Researcher: The target is the bacterial addiction module toxin RelE: MYRIEYGKQAIKALRKMPKNMRHRIMEKVNTLASAPFYAANVKKLSGSENVYRLRVADWRIVYIVEDDRLLISIVKIDARGGVYK

The starting binder is a nanobody, numbered sequentially along its chain: EVQLVESGGGLVEAGGSLRLSCVASGLASSLKTMAWFRQVPGQEREFVSHILPDVDFIYYADSVKGRFTISRDNAKNAMYLQMNELKPDDTAVYYCAADRKPVMFHSVTNNAEFWGQGTQVTVSS

Predicted starting complex, target first:
């Protein structure tokens, strides 16, 4: 299973959103630990570096998978259309 | 420099309860994740529960969900594990763990930065 680390911008976004959405997102992210590549609502982003996007409702979660370190880094969490900017 | 000290372990009959405590000292305010792990001698460490207080998030391993409750007292830099409906399979050394990063731990993925010395929990049948 993969270790999941949250970056500072991701934590900041989680703190600003409603508590029920925060928990929903974090529980969905937790499922990536056993299946980071092929889960529903996951898309590999083009360009390299094993960058992926998970969608949860109107939110997009960008993460990097470092398979050699068994590490998932949650680097950005944004609402579609920038609702909470 | 962060130090973690567990307490509250002991011998209890099956179906009983125990409350474990973990007190953090040093730069304890820098801790972003605190967790409980357990280990039976000769086996790998097993994740039990963690808390990420900055985002008010708690997660439990399936084997303890509904029976164990993790909580935190920020004023005392302390974390607790309330263990109810204890089973002989819960017998282990329980470790407090912590990390300065907001992380999620799973099963045998046990790379926390800081570890306590452990406290023994023994559940008799």
């Amino acid at each position: 299973m993969y270790r999941i680390e949250y970056g500072k911008q991701a934590i900041k976004a989680l703190r600003k959103m409603p508590k029920n959405m925060r928990h929903r997102i974090m529980e969905k992210v937790n499922t990536l630990a056993s299946a980071p590549f092929y889960a529903a609502n996951v898309k590999k982003l083009s360009g390299s570096e094993n960058v992926y996007r998970l969608r949860v409702a109107d939110w997009r979660i960008v993460y990097i998978v470092e398979d050699d370190r068994l590490l998932i880094s949650i680097v950005k969490i944004d609402a579609r259309g920038g609702v909470y900017k | 420099e962060v130090q973690l000290v567990e307490s509250g372990g002991g011998l209890v009959e099956a179906g009983g309860s125990l409350r474990l405590s973990c007190v953090a000292s040093g730069l304890a305010s820098s801790l972003k994740t605190m967790a409980w792990f357990r280990q039976v001698p000769g086996q790998e460490r097993e994740f039990v529960s963690h808390i990420l207080p900055d985002v008010d998030f708690i997660y439990y391993a399936d084997s303890v969900k509904g029976r164990f409750t993790i909580s935190r007292d920020n004023a005392k830099n302390a974390m607790y594990l309330q263990m109810n409906e204890l089973k002989p399979d819960d017998t282990a050394v329980y470790y407090c763990a912590a990390d300065r990063k907001p992380v999620m731990f799973h099963s045998v993925t046990n790379n926390a930065e800081f570890w306590g010395q452990g406290t023994q929990v023994t559940v008799s049948s």

Modeller: All the structures and outcomes here are computed predictions, with no binding measurements behind them.

Researcher: What is the expected outcome of phenylalanine in place of Asp56 plus asparagine in place of Phe57, in the binder's CDR2?

Modeller: Binding is likely far weaker than for the starting design, our reference. Asp56 forms a salt bridge with the target's Lys19 and a backbone hydrogen bond to His23, while Phe57 rests against Met26 and Glu27. The variant has no reliable placement on the target, so neither mutation can be singled out.

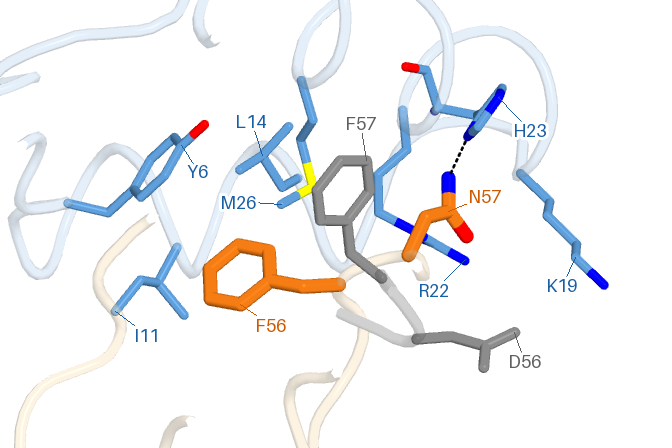
Phe56 and Asn57 near Lys19, His23 and Met26, with old side chains gray, new ones orange and target residues blue. Only one of the repeated predictions is pictured each time, with dashes for its possible hydrogen bonds; the text goes by what most predictions agree on, which may be fewer bonds.

Researcher: Tyrosine in place of Pro102, in CDR3, would impair recognition. True?

Modeller: Not true; predicted recognition improves, and this becomes the reference. Like proline, tyrosine pairs backbone to backbone with the target's Tyr6 and touches Tyr6 and Ile11. It adds a hydrogen bond to Arg15, though the binder's Val55 loses Leu14. The broad ring plausibly covers this hydrophobic patch better.

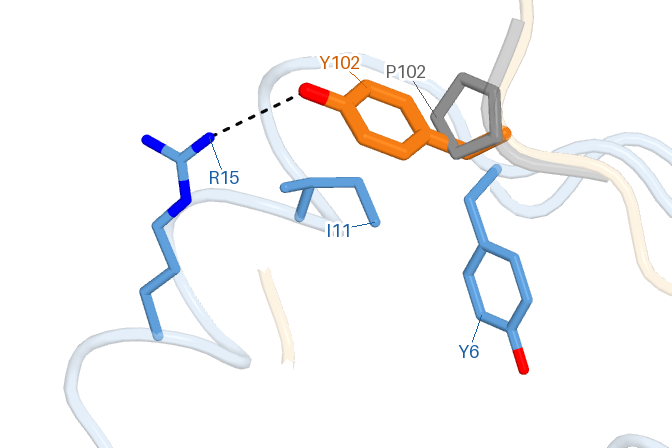
Tyrosine in place of Pro102, with the target's Tyr6, Ile11 and Arg15.

Researcher: Is glycine in place of Asp54, in CDR2, a downgrade?

Modeller: Yes, a large predicted downgrade. Asp54 lies against the target's Arg15 and forms a salt bridge with it; glycine offers only a backbone hydrogen bond. The binder's Met104 also loses contact with Ile4. Losing the charge, and perhaps loosening the loop, could explain it.

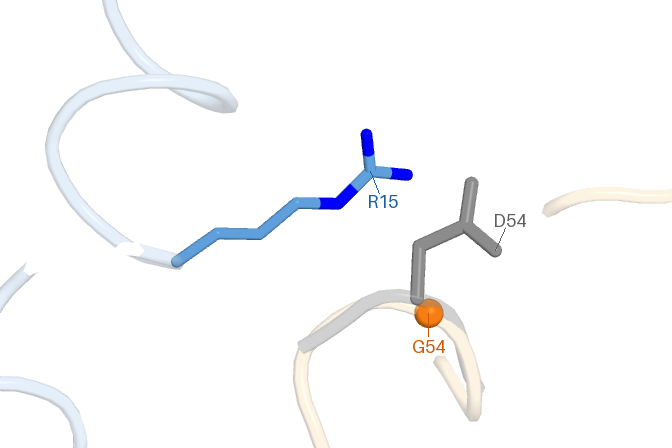
Glycine in place of Asp54, with the target's Arg15.

Researcher: Would glutamate in place of Asp54, with aspartate in place of CDR3's Asn110, be a gain or a loss?

Modeller: A predicted gain, and both mutations enter the reference. The contacts hardly explain it. Glu54 only grazes the target's Ile11 and Arg15, Asp110 brushes Arg3 where asparagine had no lasting contact, and the binder's Tyr102 loses its bond to Arg15. Acids near arginines may help, but the credit cannot be divided.

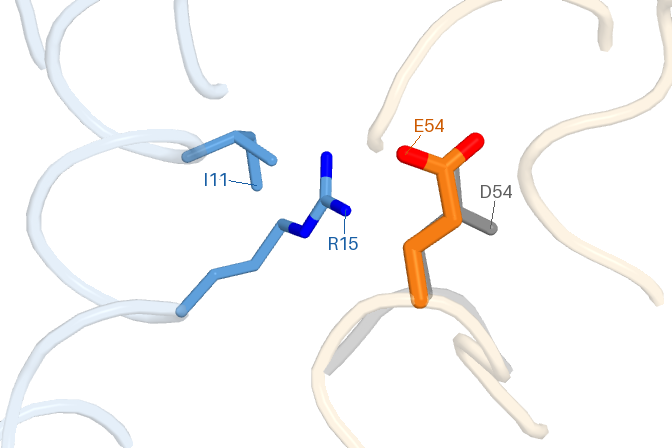
Glutamate in place of Asp54, with the target's Ile11 and Arg15.

Researcher: Does tryptophan in place of Asp56, with isoleucine in place of CDR3's Met104, strengthen binding?

Modeller: No, modelled binding gets weaker. Trp56 leans on the target's Arg15 and Arg22, giving up the links to Lys19 and His23. Ile104 keeps methionine's backbone pairing with Ile4 and its packing on Ile4 and Tyr6, but misses Asn30. Either the lost charge or the shorter reach could be responsible.

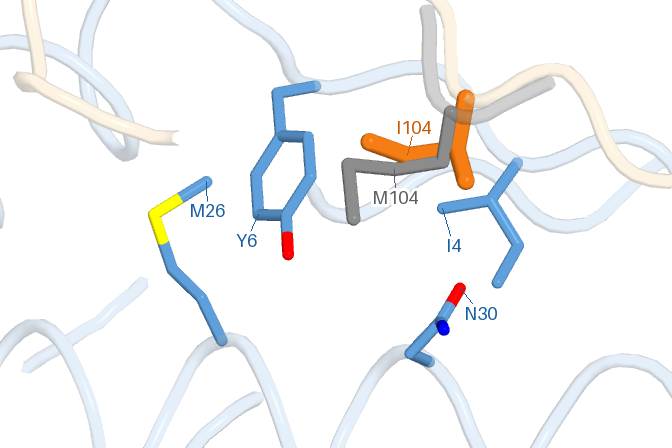
Isoleucine in place of Met104, with the target's Ile4, Tyr6, Met26 and Asn30.

Researcher: Alanine in place of Val55 and leucine in place of Phe57: good idea or bad for binding?

Modeller: Bad; predicted affinity drops sharply. Val55 sits against the target's Ile11, Arg22 and Met26, whereas alanine meets only Arg15. Leu57 shifts from Met26 and Glu27 to Leu14 and Arg22, and the binder's Asp56 loses both partners. Shrinking the two side chains together seems to unseat CDR2.

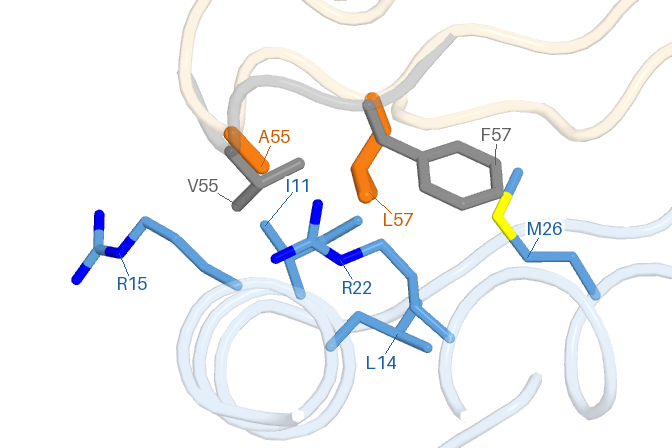
Ala55 and Leu57 near the target's Leu14, Arg15, Arg22 and Met26, with the old binder laid onto the new pose.

Researcher: What should we expect from alanine in place of Tyr102?

Modeller: Likely impaired binding relative to the reference. The backbone bond to the target's Tyr6 and the contact with Ile11 survive, but packing against Tyr6 disappears. A methyl group presumably covers too little of the patch.

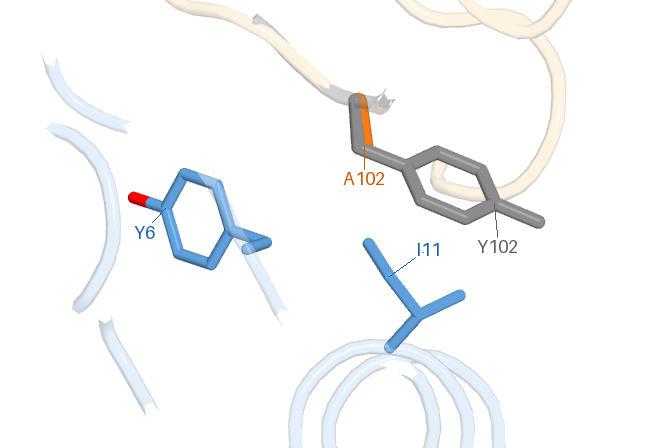
Alanine in place of Tyr102, with the target's Tyr6 and Ile11.

Researcher: Glutamine in place of Glu54 would impair recognition. Is that so?

Modeller: It is; predicted recognition suffers. Glutamine still skims the target's Arg15 but leaves Ile11, and the binder's Val55 loses Arg22. Since the shape is similar and the charge is gone, this suggests, as glycine does, that an acid suits this spot.

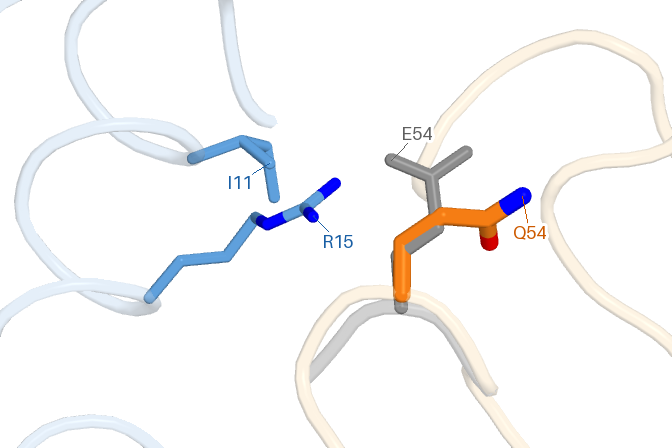
Glutamine in place of Glu54, with the target's Ile11 and Arg15.

Researcher: Should threonine in place of Tyr102 count as a downgrade?

Modeller: Yes, a severe one in the predictions. Threonine keeps the backbone bond and still touches the target's Tyr6 and Ile11, while CDR2 contacts shuffle, with Val55 trading Arg22 for Leu14. That does not explain why it fares even worse than alanine.

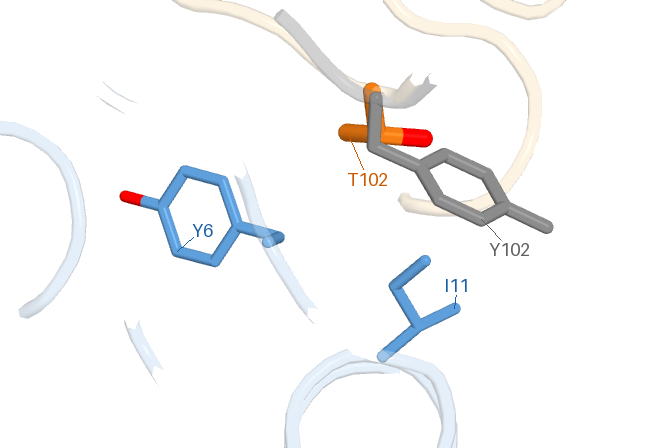
Threonine in place of Tyr102, with the target's Tyr6 and Ile11.

Researcher: Is tyrosine in place of Met104 a gain or a loss?

Modeller: A large predicted loss. Tyrosine retains the backbone pairing and the contacts with the target's Ile4, Tyr6 and Asn30; only the binder's Val55 loses a contact, with Arg22. The cause is not evident, though a rigid ring may fit between strand and helix less easily than flexible methionine.

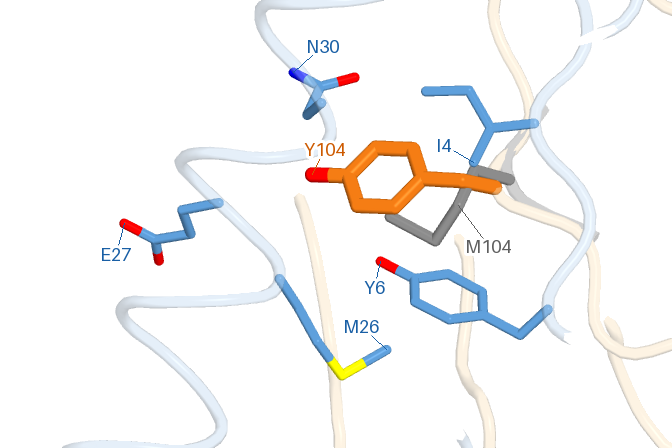
Tyrosine in place of Met104, with the target's Ile4, Tyr6, Met26 and Asn30.

Researcher: Does aspartate in place of Val103, with histidine in place of Met104, strengthen binding?

Modeller: No, computed binding gets much weaker. Val103 lies against the target's Arg3; aspartate instead puts a negative charge beside Glu5. His104 gains a hydrogen bond to Asn30 but leaves Tyr6, and the binder's Asn111 loses its bond to Arg3. Repulsion and poorer packing may both contribute.

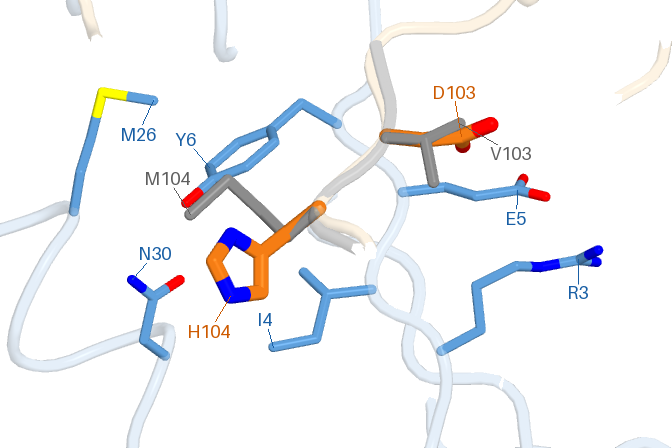
Asp103 and His104 with the target's Arg3, Ile4, Glu5, Tyr6 and Asn30.

Researcher: Glycine in place of Asp56 and alanine in place of CDR3's Ser107: good idea or bad?

Modeller: Bad; expected affinity falls. Gly56 keeps the backbone bond to the target's His23 but cannot form the salt bridge with Lys19. Ala107 loses serine's faint contact with Met1. The missing charge seems the likelier cause, though the two mutations are not separated.

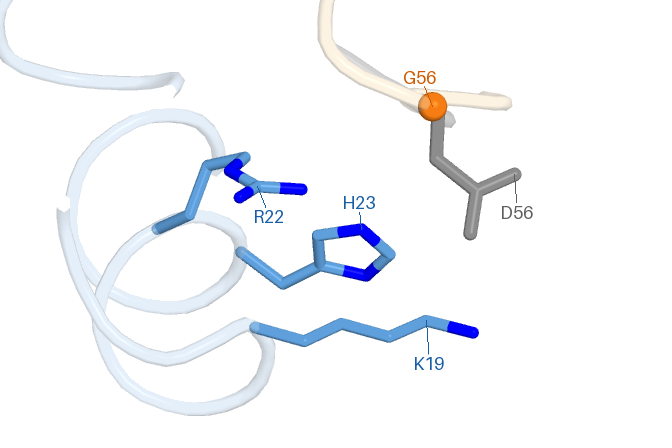
Glycine in place of Asp56, with the target's Lys19, Arg22 and His23.

Researcher: What is the expected outcome of leucine in place of Tyr102?

Modeller: Likely weaker binding than the reference. Leucine preserves the backbone bond and the contacts with the target's Tyr6 and Ile11, but the binder's Val55 exchanges Ile11 and Arg22 for Leu14. Hydrophobicity alone seems insufficient; the ring's shape may matter.

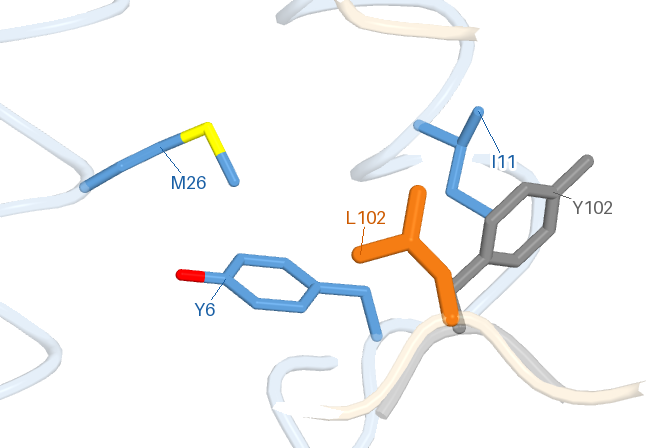
Leucine in place of Tyr102, with the target's Tyr6, Ile11 and Met26.

Researcher: Glutamate in place of Lys101, plus methionine in place of Tyr102, would impair recognition. True?

Modeller: True, predicted recognition is badly impaired. Lys101 forms a salt bridge with the target's Glu5, and glutamate turns that into a meeting of like charges. Met102 keeps tyrosine's partners, but the binder's Val55 again slips off Ile11 and Arg22. Repulsion is plausible, and the missing ring may add to it.

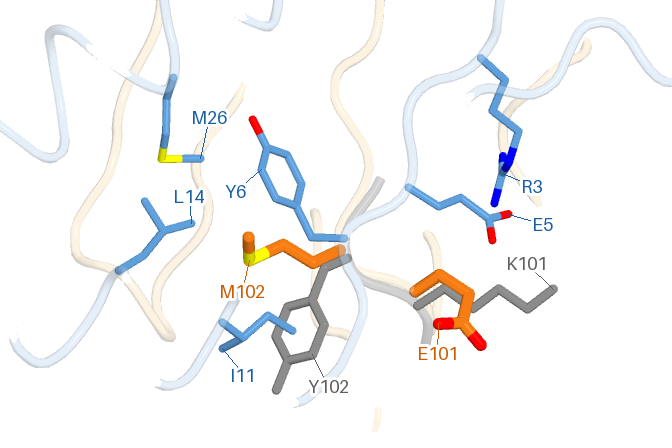
Glu101 and Met102 with the target's Glu5, Tyr6 and Ile11.

Researcher: Is tryptophan in place of Phe57 a downgrade?

Modeller: No, a predicted upgrade, and it becomes the reference. Tryptophan keeps phenylalanine's contacts with the target's Met26 and Glu27 and extends to Asn30. The binder's Asp56 switches its salt bridge from Lys19 to Arg22. The larger ring probably helps by covering another turn of the helix.

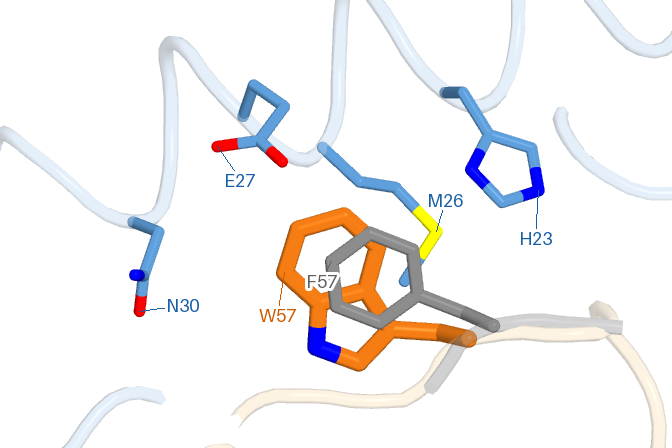
Tryptophan in place of Phe57, with the target's Met26, Glu27 and Asn30.

Researcher: Would aspartate in place of Leu52, in CDR2, be a gain or a loss?

Modeller: A heavy predicted loss. Leucine only brushes the target's Met26, and aspartate makes no lasting contact. Despite small gains in CDR3, neighbours suffer: Val55 loses Ile11, Asp56 loses Arg22 and Trp57 loses Glu27. A hydrophobic residue here may support the loop's shape.

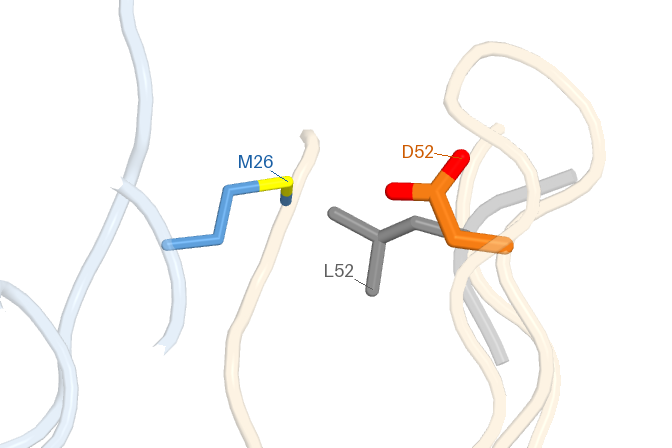
Aspartate in place of Leu52, with the target's Met26.

Researcher: Does lysine in place of Asn111, in CDR3, strengthen binding?

Modeller: No, predicted binding stays about the same, and the reference stands. The binder's Tyr59 loses contact with Asn30, but the hydrogen bond to the target's Arg3 persists. It uses the binder's backbone, which may explain the tolerance.

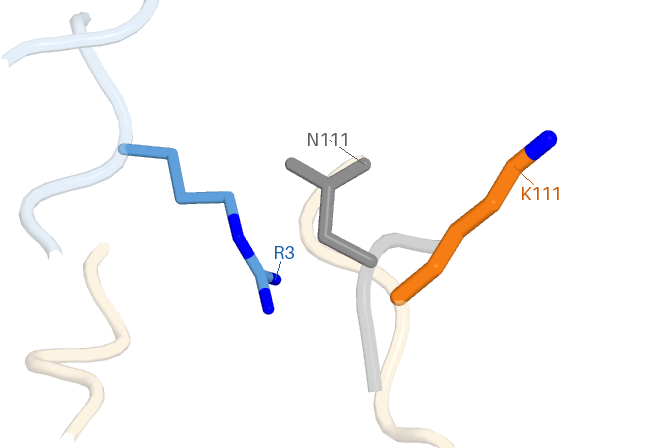
Lysine in place of Asn111, with the target's Arg3.

Researcher: Isoleucine in place of Leu52: good idea or bad?

Modeller: Neither; modelled binding holds steady, and leucine stays. The faint contact with the target's Met26 goes, but the neighbours keep theirs. That fits a supporting role that either hydrophobic side chain can fill.

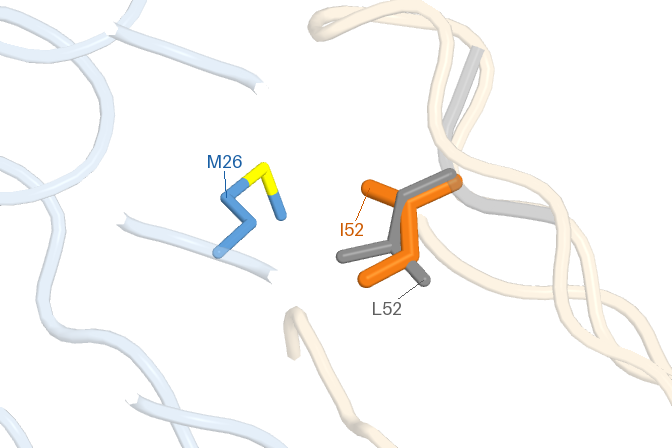
Isoleucine in place of Leu52, with the target's Met26.

Researcher: What should we expect from histidine in place of Val103?

Modeller: Likely impaired binding. Histidine still rests against the target's Arg3, but the binder's Asp99 loses its salt bridge to that arginine, Met104 loses Met26 and Trp57 loses Asn30. A polar side chain may suit this strand position less than compact valine.

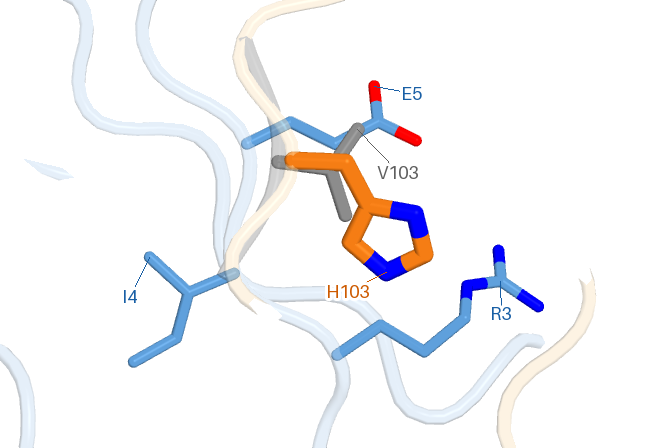
Histidine in place of Val103, with the target's Arg3, Ile4 and Glu5.

Researcher: Which design comes out best overall?

Modeller: The one carrying Glu54, Trp57, Tyr102 and Asp110. It is predicted to bind far better than the start, with a confidently modelled interface.

Its sequence is: EVQLVESGGGLVEAGGSLRLSCVASGLASSLKTMAWFRQVPGQEREFVSHILPEVDWIYYADSVKGRFTISRDNAKNAMYLQMNELKPDDTAVYYCAADRKYVMFHSVTDNAEFWGQGTQVTVSS

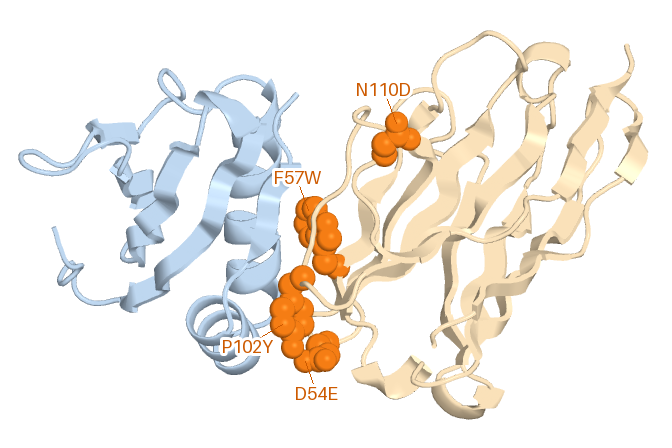
The final complex, with the target pale blue, the binder pale orange and side chains that differ from the start as orange spheres.

Researcher: What does this target want from a binder?

Modeller: The predictions favor a CDR3 that pairs backbones with the target's Ile4 and Tyr6. They prefer tyrosine at binder position 102, over Tyr6 and Ile11, compact valine at 103, and flexible methionine at 104, reaching Met26 and Asn30. His106 adds contacts with Met1, Ile4, Asn30 and Ala33.

On the helices, they favor Val55 against the target's Ile11, Arg22 and Met26, and a large aromatic at 57 across Met26, Glu27 and Asn30, with leucine or isoleucine at 52 in support. Charges are complementary in the final model: the binder's Glu54, Asp56 and Asp99 form salt bridges with Arg15, Arg22 and Arg3 respectively, and its Lys101 with Glu5.

The predictions argue against placing acids beside the target's Glu5 or at binder position 52, removing them from 54 or 56, shrinking 55 and 57 together, or replacing Tyr102 or Met104, even when the replacement touches the same residues.